Scientist: A tryptophan sits on a helix at this binding site, beside strands carrying both greasy and charged side chains. The target is the UPF0102 protein TWT_455 from Tropheryma whipplei, and the binder is a nanobody, numbered sequentially along its chain.

Target: MTHDVSKYALGRIAEDKACDYLSVNGYIVLDRNWYCRFGELDIIARKNGVIVAVEVKGGKRNADYPICNITVKKLSKLTFLLKAWLHENKLNEFCIDLRIDAISVTFIPELQIRHFVGIL

Starting nanobody: QVQLQESGGGLVQAGGSLRLSCAASGTTFSSSIGGWYRQAPGKQREWVAGIRAGGKTNYADFVKGRFTISRDNAKNTVFLQMNSLKPEDTAVYYCNRLFLDDGTLEFPWGKGTQVTVSS

Modelled complex:
């Protein structure tokens, strides 16, 4: 197991900041760090009848602009995982609007959070 | 119409324990997801713990190993057992829940229950 505490800590802090951002913006966090045999979801939240899986990308410097490189293939996987999360929680995906978002979090020179709503 | 009632808060010394309850009324259905949140003065409401329909739990890092979320479906109640309490745990604690058969995804926040931890 890799023990790069600095990189691990940065990712955990970015996720915490993303959750705080979501809460300030009217989202209710339903779950975090959910996994199954096919993959994982960082944050699941809801707002206005929409359940959203939020992919979090942390970066050290604002100039690095951690790229939300979510390909069509990755988007399909995240959508599948969100539906699997719904099924595990006995929620009817045909009655619930779903969305995939991304949040990038960078820290230097100052905290910057960018929220990409409804990525393809 | 579903209504949530938080209870079990109070004043406790550091190192002490409290057990919070979140009872639901106005529905015959058990919840699929339960969550506890807290809000300290001047801060935003933050997620503390969650319990999924299948019973799996998850916790924020700042409470891991000290708090335990659980559910009693027969009583339609979600609990938060809070051990090894610290002054920084002082906050109003709120629950929110998602019910399977009601289809409701939005619930008003309740009044919460005050937890005060003295040093």
């Amino acid at each position: 197991m890799t023990h790069d505490v600095s990189k691990y800590a940065l990712g955990r802090i970015a996720e915490d900041k993303a959750c705080d951002y979501l809460s300030v913006n009217g989202y209710i966090v339903l779950d975090r760090n959910w996994y199954c045999r096919f993959g994982e979801l960082d944050i699941i939240a809801r707002k206005n009848g929409v359940i959203v899986a939020v992919e979090v990308k942390g970066g050290k410097r604002n100039a690095d602009y951690p790229i939300c490189n979510i390909t069509v293939k990755k988007l399909s996987k995240l959508t599948f995982l969100l539906k699997a999360w719904l099924h595990e929680n006995k929620l009817n995906e045909f009655c619930i609007d779903l969305r995939i978002d991304a949040i990038s979090v960078t820290f230097i020179p100052e905290l910057q959070i960018r929220h990409f709503v409804g990525i393809l | 119409q579903v209504q949530l009632q938080e209870s079990g808060g109070g004043l406790v010394q550091a190192g002490g324990s409290l057990r919070l309850s979140c009872a639901a009324s106005g529905t015959t259905f058990s919840s699929s997801i339960g969550g506890w949140y807290r809000q300290a003065p001047g801060k935003q409401r933050e997620w503390v713990a969650g319990i999924r329909a299948g019973g799996k739990t998850n916790y924020a890092d700042f409470v891991k190993g000290r708090f335990t979320i659980s559910r009693d479906n027969a009583k339609n109640t979600v609990f938060l057992q809070m051990n090894s309490l610290k002054p920084e745990d002082t906050a109003v604690y709120y629950c929110n829940r998602l019910f399977l058969d009601d289809g409701t995804l939005e619930f008003p926040w309740g009044k919460g229950t005050q937890v005060t931890v003295s040093s």

Colleague: That tryptophan is the target's Trp85. All structures and binding changes here are computed, not measured.

Scientist: How would you describe the impact of the binder replacements Ser32His/Ala53Lys/Leu105Ile on binding?

Colleague: Strongly negative, most likely. Originally, Ser32 grazes target Asn89 and Leu91, Ala53's backbone hydrogen-bonds to Asn89, and Leu105 lies against target Ile51 and Ile96. The variant has no reliable placement, and no single replacement can be blamed.

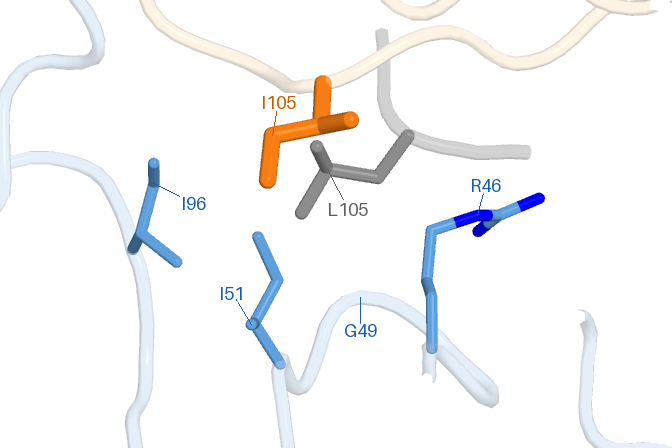
Leu105Ile near Arg46, Ile51 and Ile96, with the old side chain gray, the new one orange and target residues blue. Dashes in these pictures mark polar contacts in a single prediction; some don't hold up in repeat predictions, and the text doesn't count them.

Scientist: Would the Asn58Trp variant hurt the binder's grip on the target?

Colleague: Yes, it is predicted to weaken binding greatly. Asn58 in CDR2 hydrogen-bonds to the backbone of target Arg32. With tryptophan, no dependable complex emerges, perhaps because the bulky ring cannot reproduce that bond.

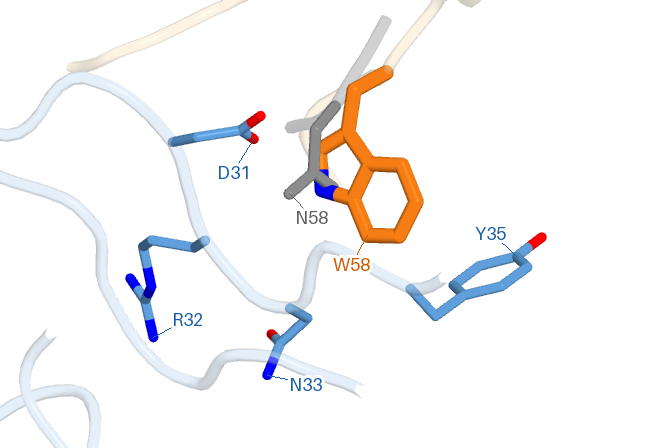
Asn58Trp beside target Asp31, Arg32 and Asn33.

Scientist: Tell me whether Ser32Leu affects how the binder binds the target.

Colleague: It seems to: predicted binding weakens. Leucine turns this slight CDR1 contact into packing against target Leu91, and binder Phe107 gains target Arg46, but binder Leu105 loses target Ile51. That may be a poor exchange.

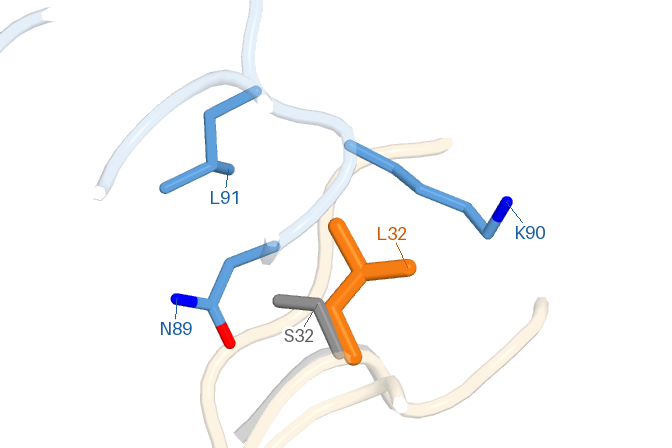
Ser32Leu beside target Asn89, Lys90 and Leu91.

Scientist: Consider Phe99Tyr. Does it raise, lower, or preserve binding?

Colleague: Raises it greatly, by prediction, so this becomes the working design. Phe99 in CDR3 has no lasting contact, and tyrosine only brushes target Leu91. However, binder Ser31, Leu98 and Leu100 gain target Lys90, Leu30 and Leu91 respectively, while binder Leu105 loses its backbone bond to target Arg46. The benefit may be indirect, through a better seated loop.

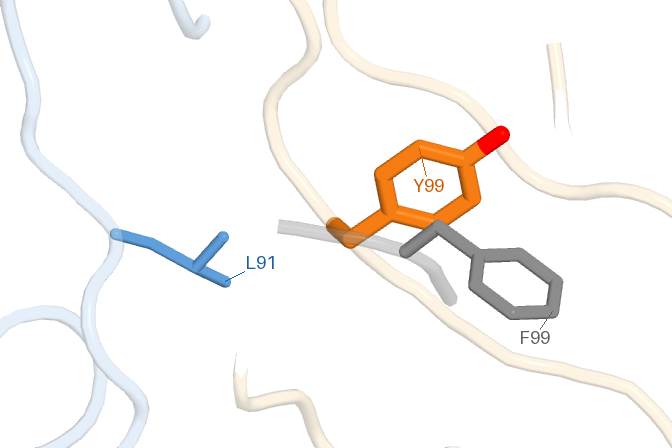
Phe99Tyr near target Leu91.

Scientist: How would you describe the impact of Ile33Phe?

Colleague: Negative, most likely. Ile33 in CDR1 rests against target Trp85 and Asn89. Phenylalanine keeps both and reaches target Leu30, so the contacts don't explain the decline. The ring may fit awkwardly.

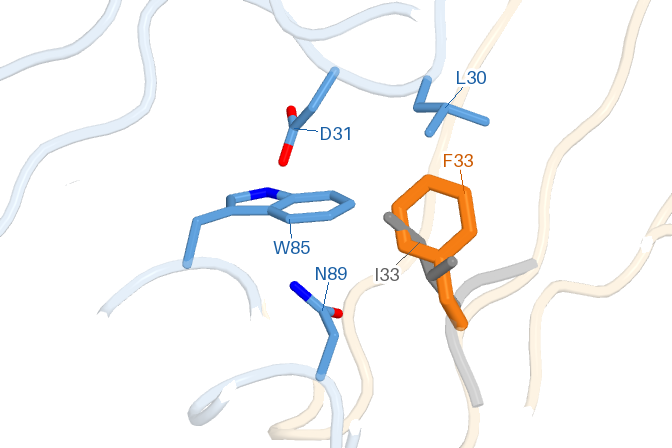
Ile33Phe among target Leu30, Trp85 and Asn89.

Scientist: Would Ile33Leu/Asn58Trp/Leu98Phe hurt the grip?

Colleague: Yes, modelled binding falls sharply. The original residues meet target Trp85 and Asn89, the Arg32 backbone, and Leu30 and Leu91, respectively. The variant finds no convincing position. Asn58Trp did that alone, so this says little about the other two.

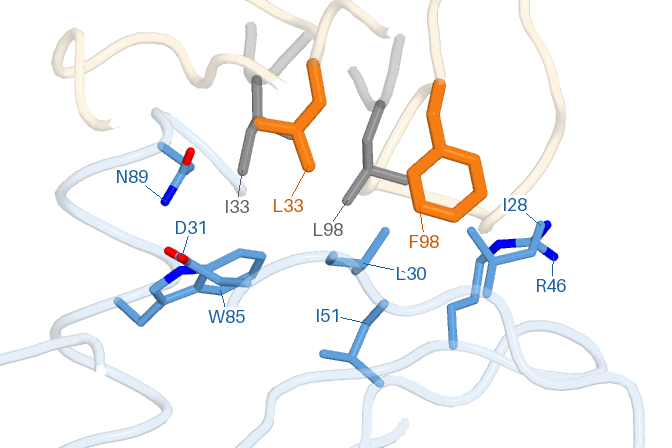
Leu98Phe and Ile33Leu near target Leu30, Trp85 and Asn89.

Scientist: Tell me whether Gly103Leu affects binding.

Colleague: It seems to: predicted binding weakens greatly. Gly103 in CDR3 skims target Cys95. Leucine contacts target Ile96 and makes a backbone hydrogen bond to Arg46, but the binder shifts, and its Ser31 and Leu98 lose target Lys90 and Leu91. Glycine may permit a loop shape that leucine disfavors.

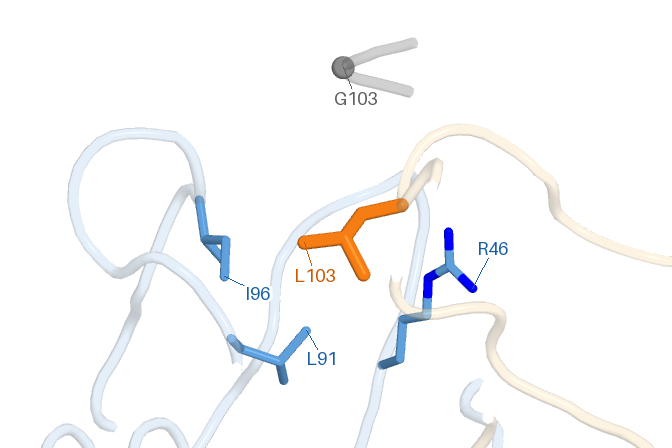
Gly103Leu near target Arg46 and Ile96, with the old binder laid onto the new pose.

Scientist: Consider Phe107Trp. Does it raise, lower, or preserve binding?

Colleague: Lowers it steeply in the prediction. Phe107 in CDR3 covers target Ile28, Leu30 and Arg46. Tryptophan leaves the docking uncertain, possibly because its larger ring lacks room.

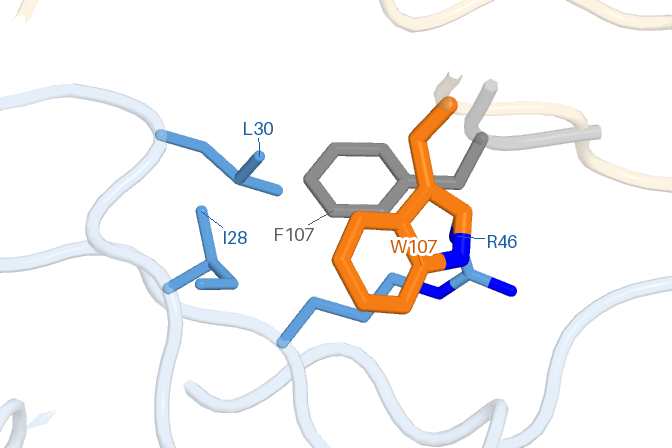
Phe107Trp beside target Ile28, Leu30 and Arg46.

Scientist: How would you describe the impact of Arg52Ile/Ala53Asn/Gly103Met?

Colleague: Very negative, most likely. Arg52 in CDR2 forms a salt bridge with target Asp31 and leans on Trp34, while Ala53 holds target Asn89 and Gly103 skims Cys95. No trustworthy arrangement remains. Isoleucine cannot make that bridge, though any of the three could contribute.

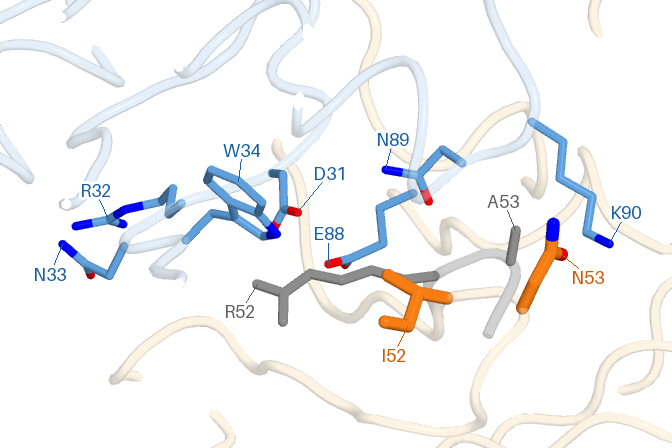
Arg52Ile and Ala53Asn near target Asp31, Trp34 and Asn89, with the variant laid onto the earlier pose.

Scientist: Would Leu105Tyr hurt the grip?

Colleague: Yes, it is expected to weaken binding badly. Leu105 in CDR3 touches both target Ile51 and Ile96, whereas tyrosine keeps only Ile96. Binder Leu98 also loses target Leu30, and binder Ser31 loses Lys90. This greasy patch seems to suit a compact aliphatic chain.

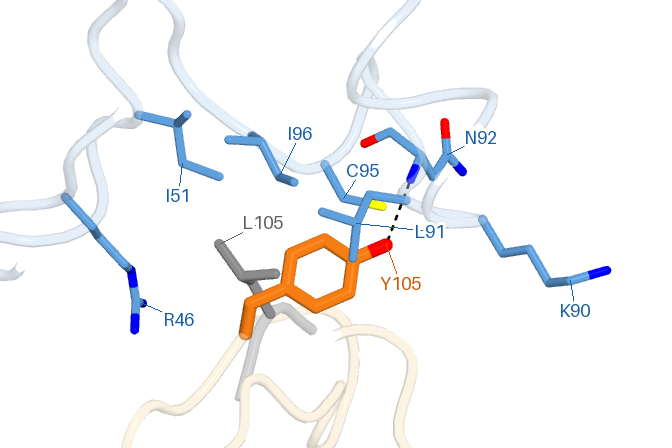
Leu105Tyr near target Arg46, Ile51 and Ile96.

Scientist: Tell me whether Arg52Tyr/Asn96Asp/Leu105Phe affects binding.

Colleague: It seems to: computed binding drops a long way, with no credible complex. Binder Asn96 has no regular contact to lose, but tyrosine removes the charge facing target Asp31, and a ring again replaces the leucine against target Ile51 and Ile96. Their effects can't be separated.

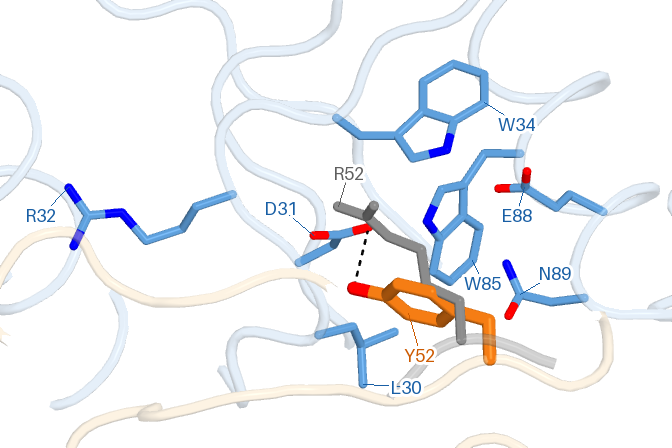
Arg52Tyr near target Asp31, Arg32 and Trp34.

Scientist: Consider Ile33Leu alone. Does it raise, lower, or preserve binding?

Colleague: Raises it, as modelled, and it joins Tyr99 in the working design. Leucine meets the same target Trp85 and Asn89, while binder Ser31 loses its packing against target Lys90. The contacts don't explain the gain; leucine's branching may fit better than isoleucine's or a ring.

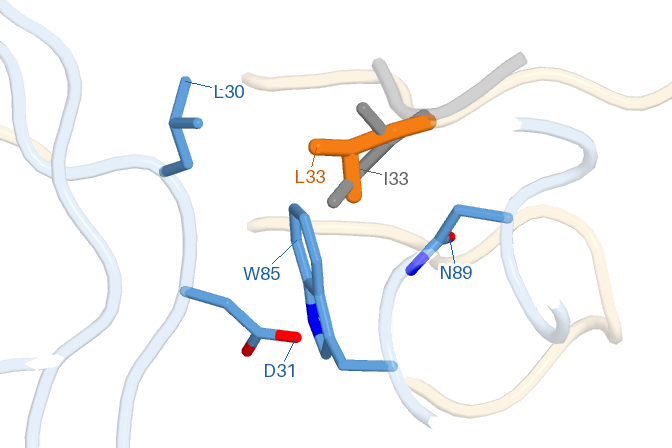
Ile33Leu beside target Trp85 and Asn89.

Scientist: How would you describe the impact of Ser31Asn?

Colleague: Negligible, most likely. Serine in CDR1 just grazes target Lys90, and asparagine lies more fully against it. Contact with a flexible lysine may be worth little, and the working design keeps serine.

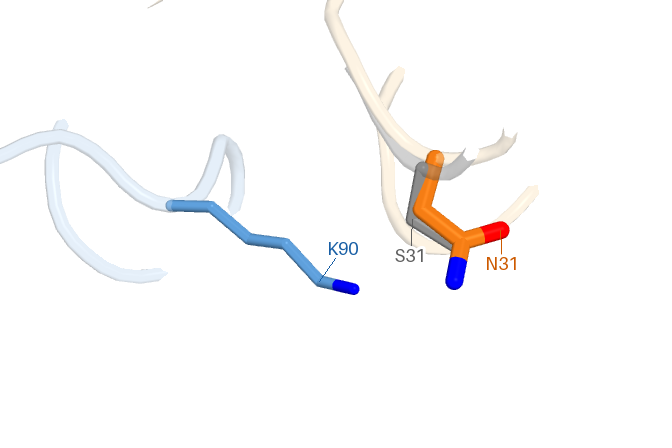
Ser31Asn beside target Lys90.

Scientist: Would Arg52Lys hurt the grip?

Colleague: Yes, predicted binding is much weaker. Lysine retains the salt bridge to target Asp31 but loses arginine's packing against Asp31 and Trp34 and its hydrogen bond to the Arg32 backbone. Binder Leu33 and Ala53 also lose a contact each with target Asn89. Arginine's flat, multiply bonding tip apparently offers more than charge.

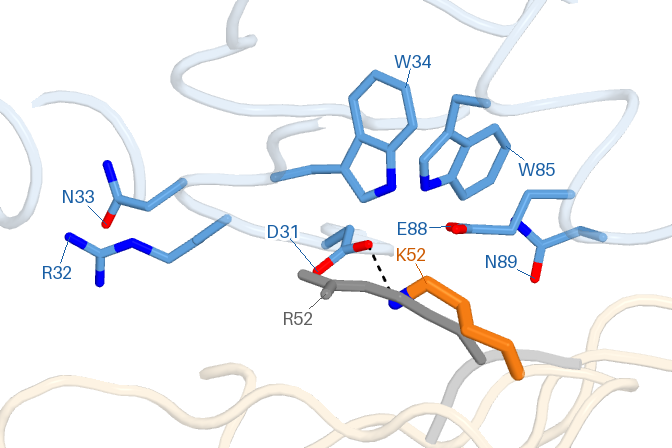
Arg52Lys near target Asp31, Arg32 and Trp34.

Scientist: Tell me whether Arg52Leu/Ala53Pro/Phe107Ile affects binding.

Colleague: It seems to: modelled binding weakens severely, and the placement becomes doubtful. Leucine cannot pair with target Asp31, proline lacks the backbone NH that might bond to target Asn89, and isoleucine replaces the ring over target Ile28, Leu30 and Arg46. Each is a possible cause.

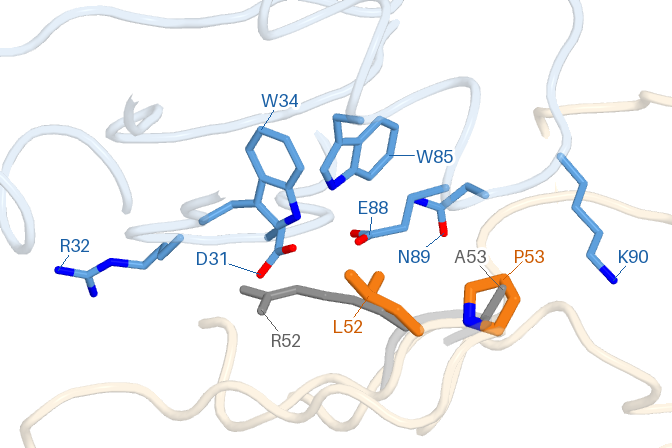
Arg52Leu and Ala53Pro near target Asp31, Trp34 and Asn89.

Scientist: Consider Leu98Phe alone. Does it raise, lower, or preserve binding?

Colleague: Lowers it greatly, by prediction. Leu98 in CDR3 spans target Leu30 and Leu91. Phenylalanine holds no consistent contact, and binder Leu100 loses target Leu91 too. The ring probably cannot settle where leucine does.

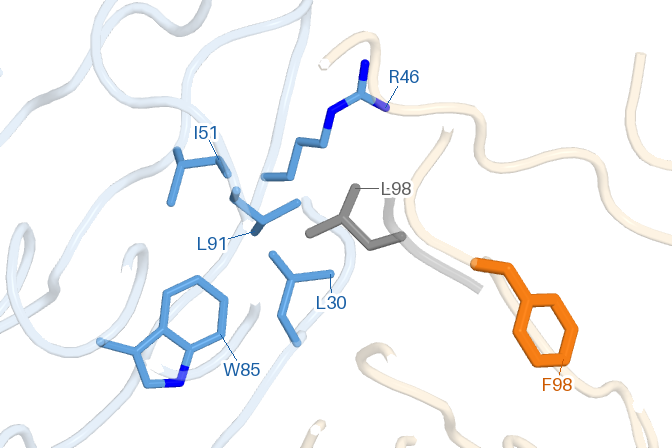
Leu98Phe near target Leu30 and Leu91.

Scientist: How would you describe the impact of Arg52Asn?

Colleague: Negative, most likely. Asparagine trades arginine's contacts with target Asp31, Arg32 and Trp34 for a hydrogen bond to target Glu88, and binder Ala53 releases Asn89. New bonds from binder Trp47 and Lys56 to the target backbone may explain why the decline is milder than with lysine.

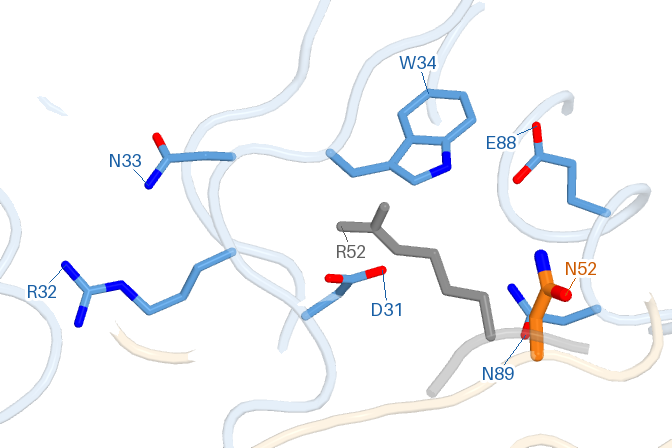
Arg52Asn near target Asp31, Trp34 and Glu88.

Scientist: Would Phe29Ser/Lys56Thr/Phe107Glu hurt the grip?

Colleague: No, it is predicted to improve it, and all three enter the working design. Position 29 in CDR1 has no stable contact either way. Lys56 in CDR2 only brushes target Tyr35 and Glu88, whereas threonine hydrogen-bonds to Glu88. Glu107 swaps the ring's packing for a salt bridge with target Arg46, which binder Leu105 now also touches. These polar pairings plausibly help, but none is isolated.

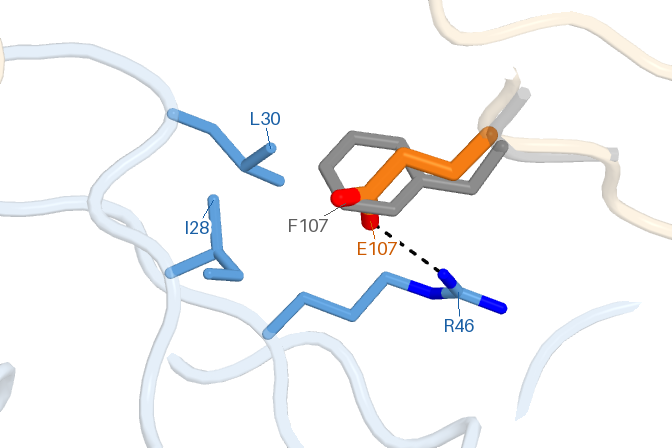
Phe107Glu beside target Ile28, Leu30 and Arg46.

Scientist: Which design is best overall?

Colleague: That last one, carrying Phe29Ser/Ile33Leu/Lys56Thr/Phe99Tyr/Phe107Glu. It has a confidently modelled interface and is predicted to bind far better than the start.

Final nanobody: QVQLQESGGGLVQAGGSLRLSCAASGTTSSSSLGGWYRQAPGKQREWVAGIRAGGTTNYADFVKGRFTISRDNAKNTVFLQMNSLKPEDTAVYYCNRLYLDDGTLEEPWGKGTQVTVSS

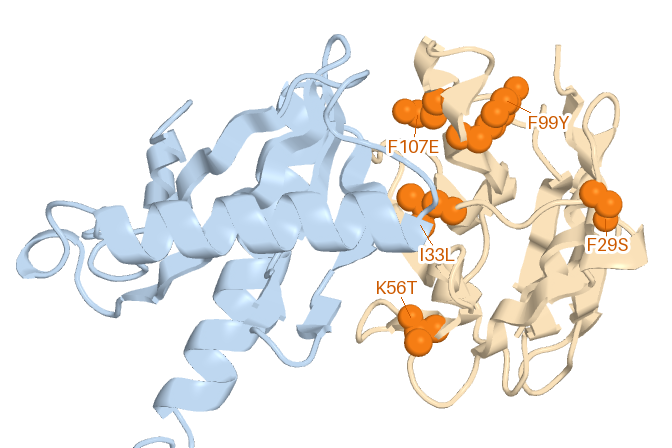
The final complex, with the target pale blue, the binder pale orange and side chains that differ from the start as orange spheres.

Scientist: So what does this target want from a binder?

Colleague: The predictions favor arginine at binder position 52, engaging target Asp31, Arg32 and Trp34, with Asn58 and Ala53 bonding to the Arg32 backbone and Asn89. They favor leucines at 33, against target Trp85; at 98, against Leu30 and Leu91; and at 105, against Ile51 and Ile96. Tyrosine at 99 seems to help indirectly. Thr56 and Glu107, facing target Glu88 and Arg46, have support only within their combined replacement. The framework's Tyr37, Trp47 and Trp109 cover target Ile28 and Val29, and its Asp61 pairs with target Arg12, though these go untested.

The predictions argue against replacing Arg52, even with lysine, against leucine at 32 or 103, and against aromatic rings at 33, 58, 98 or 105 and tryptophan at 107. On this surface, fit appears to matter more than bulk.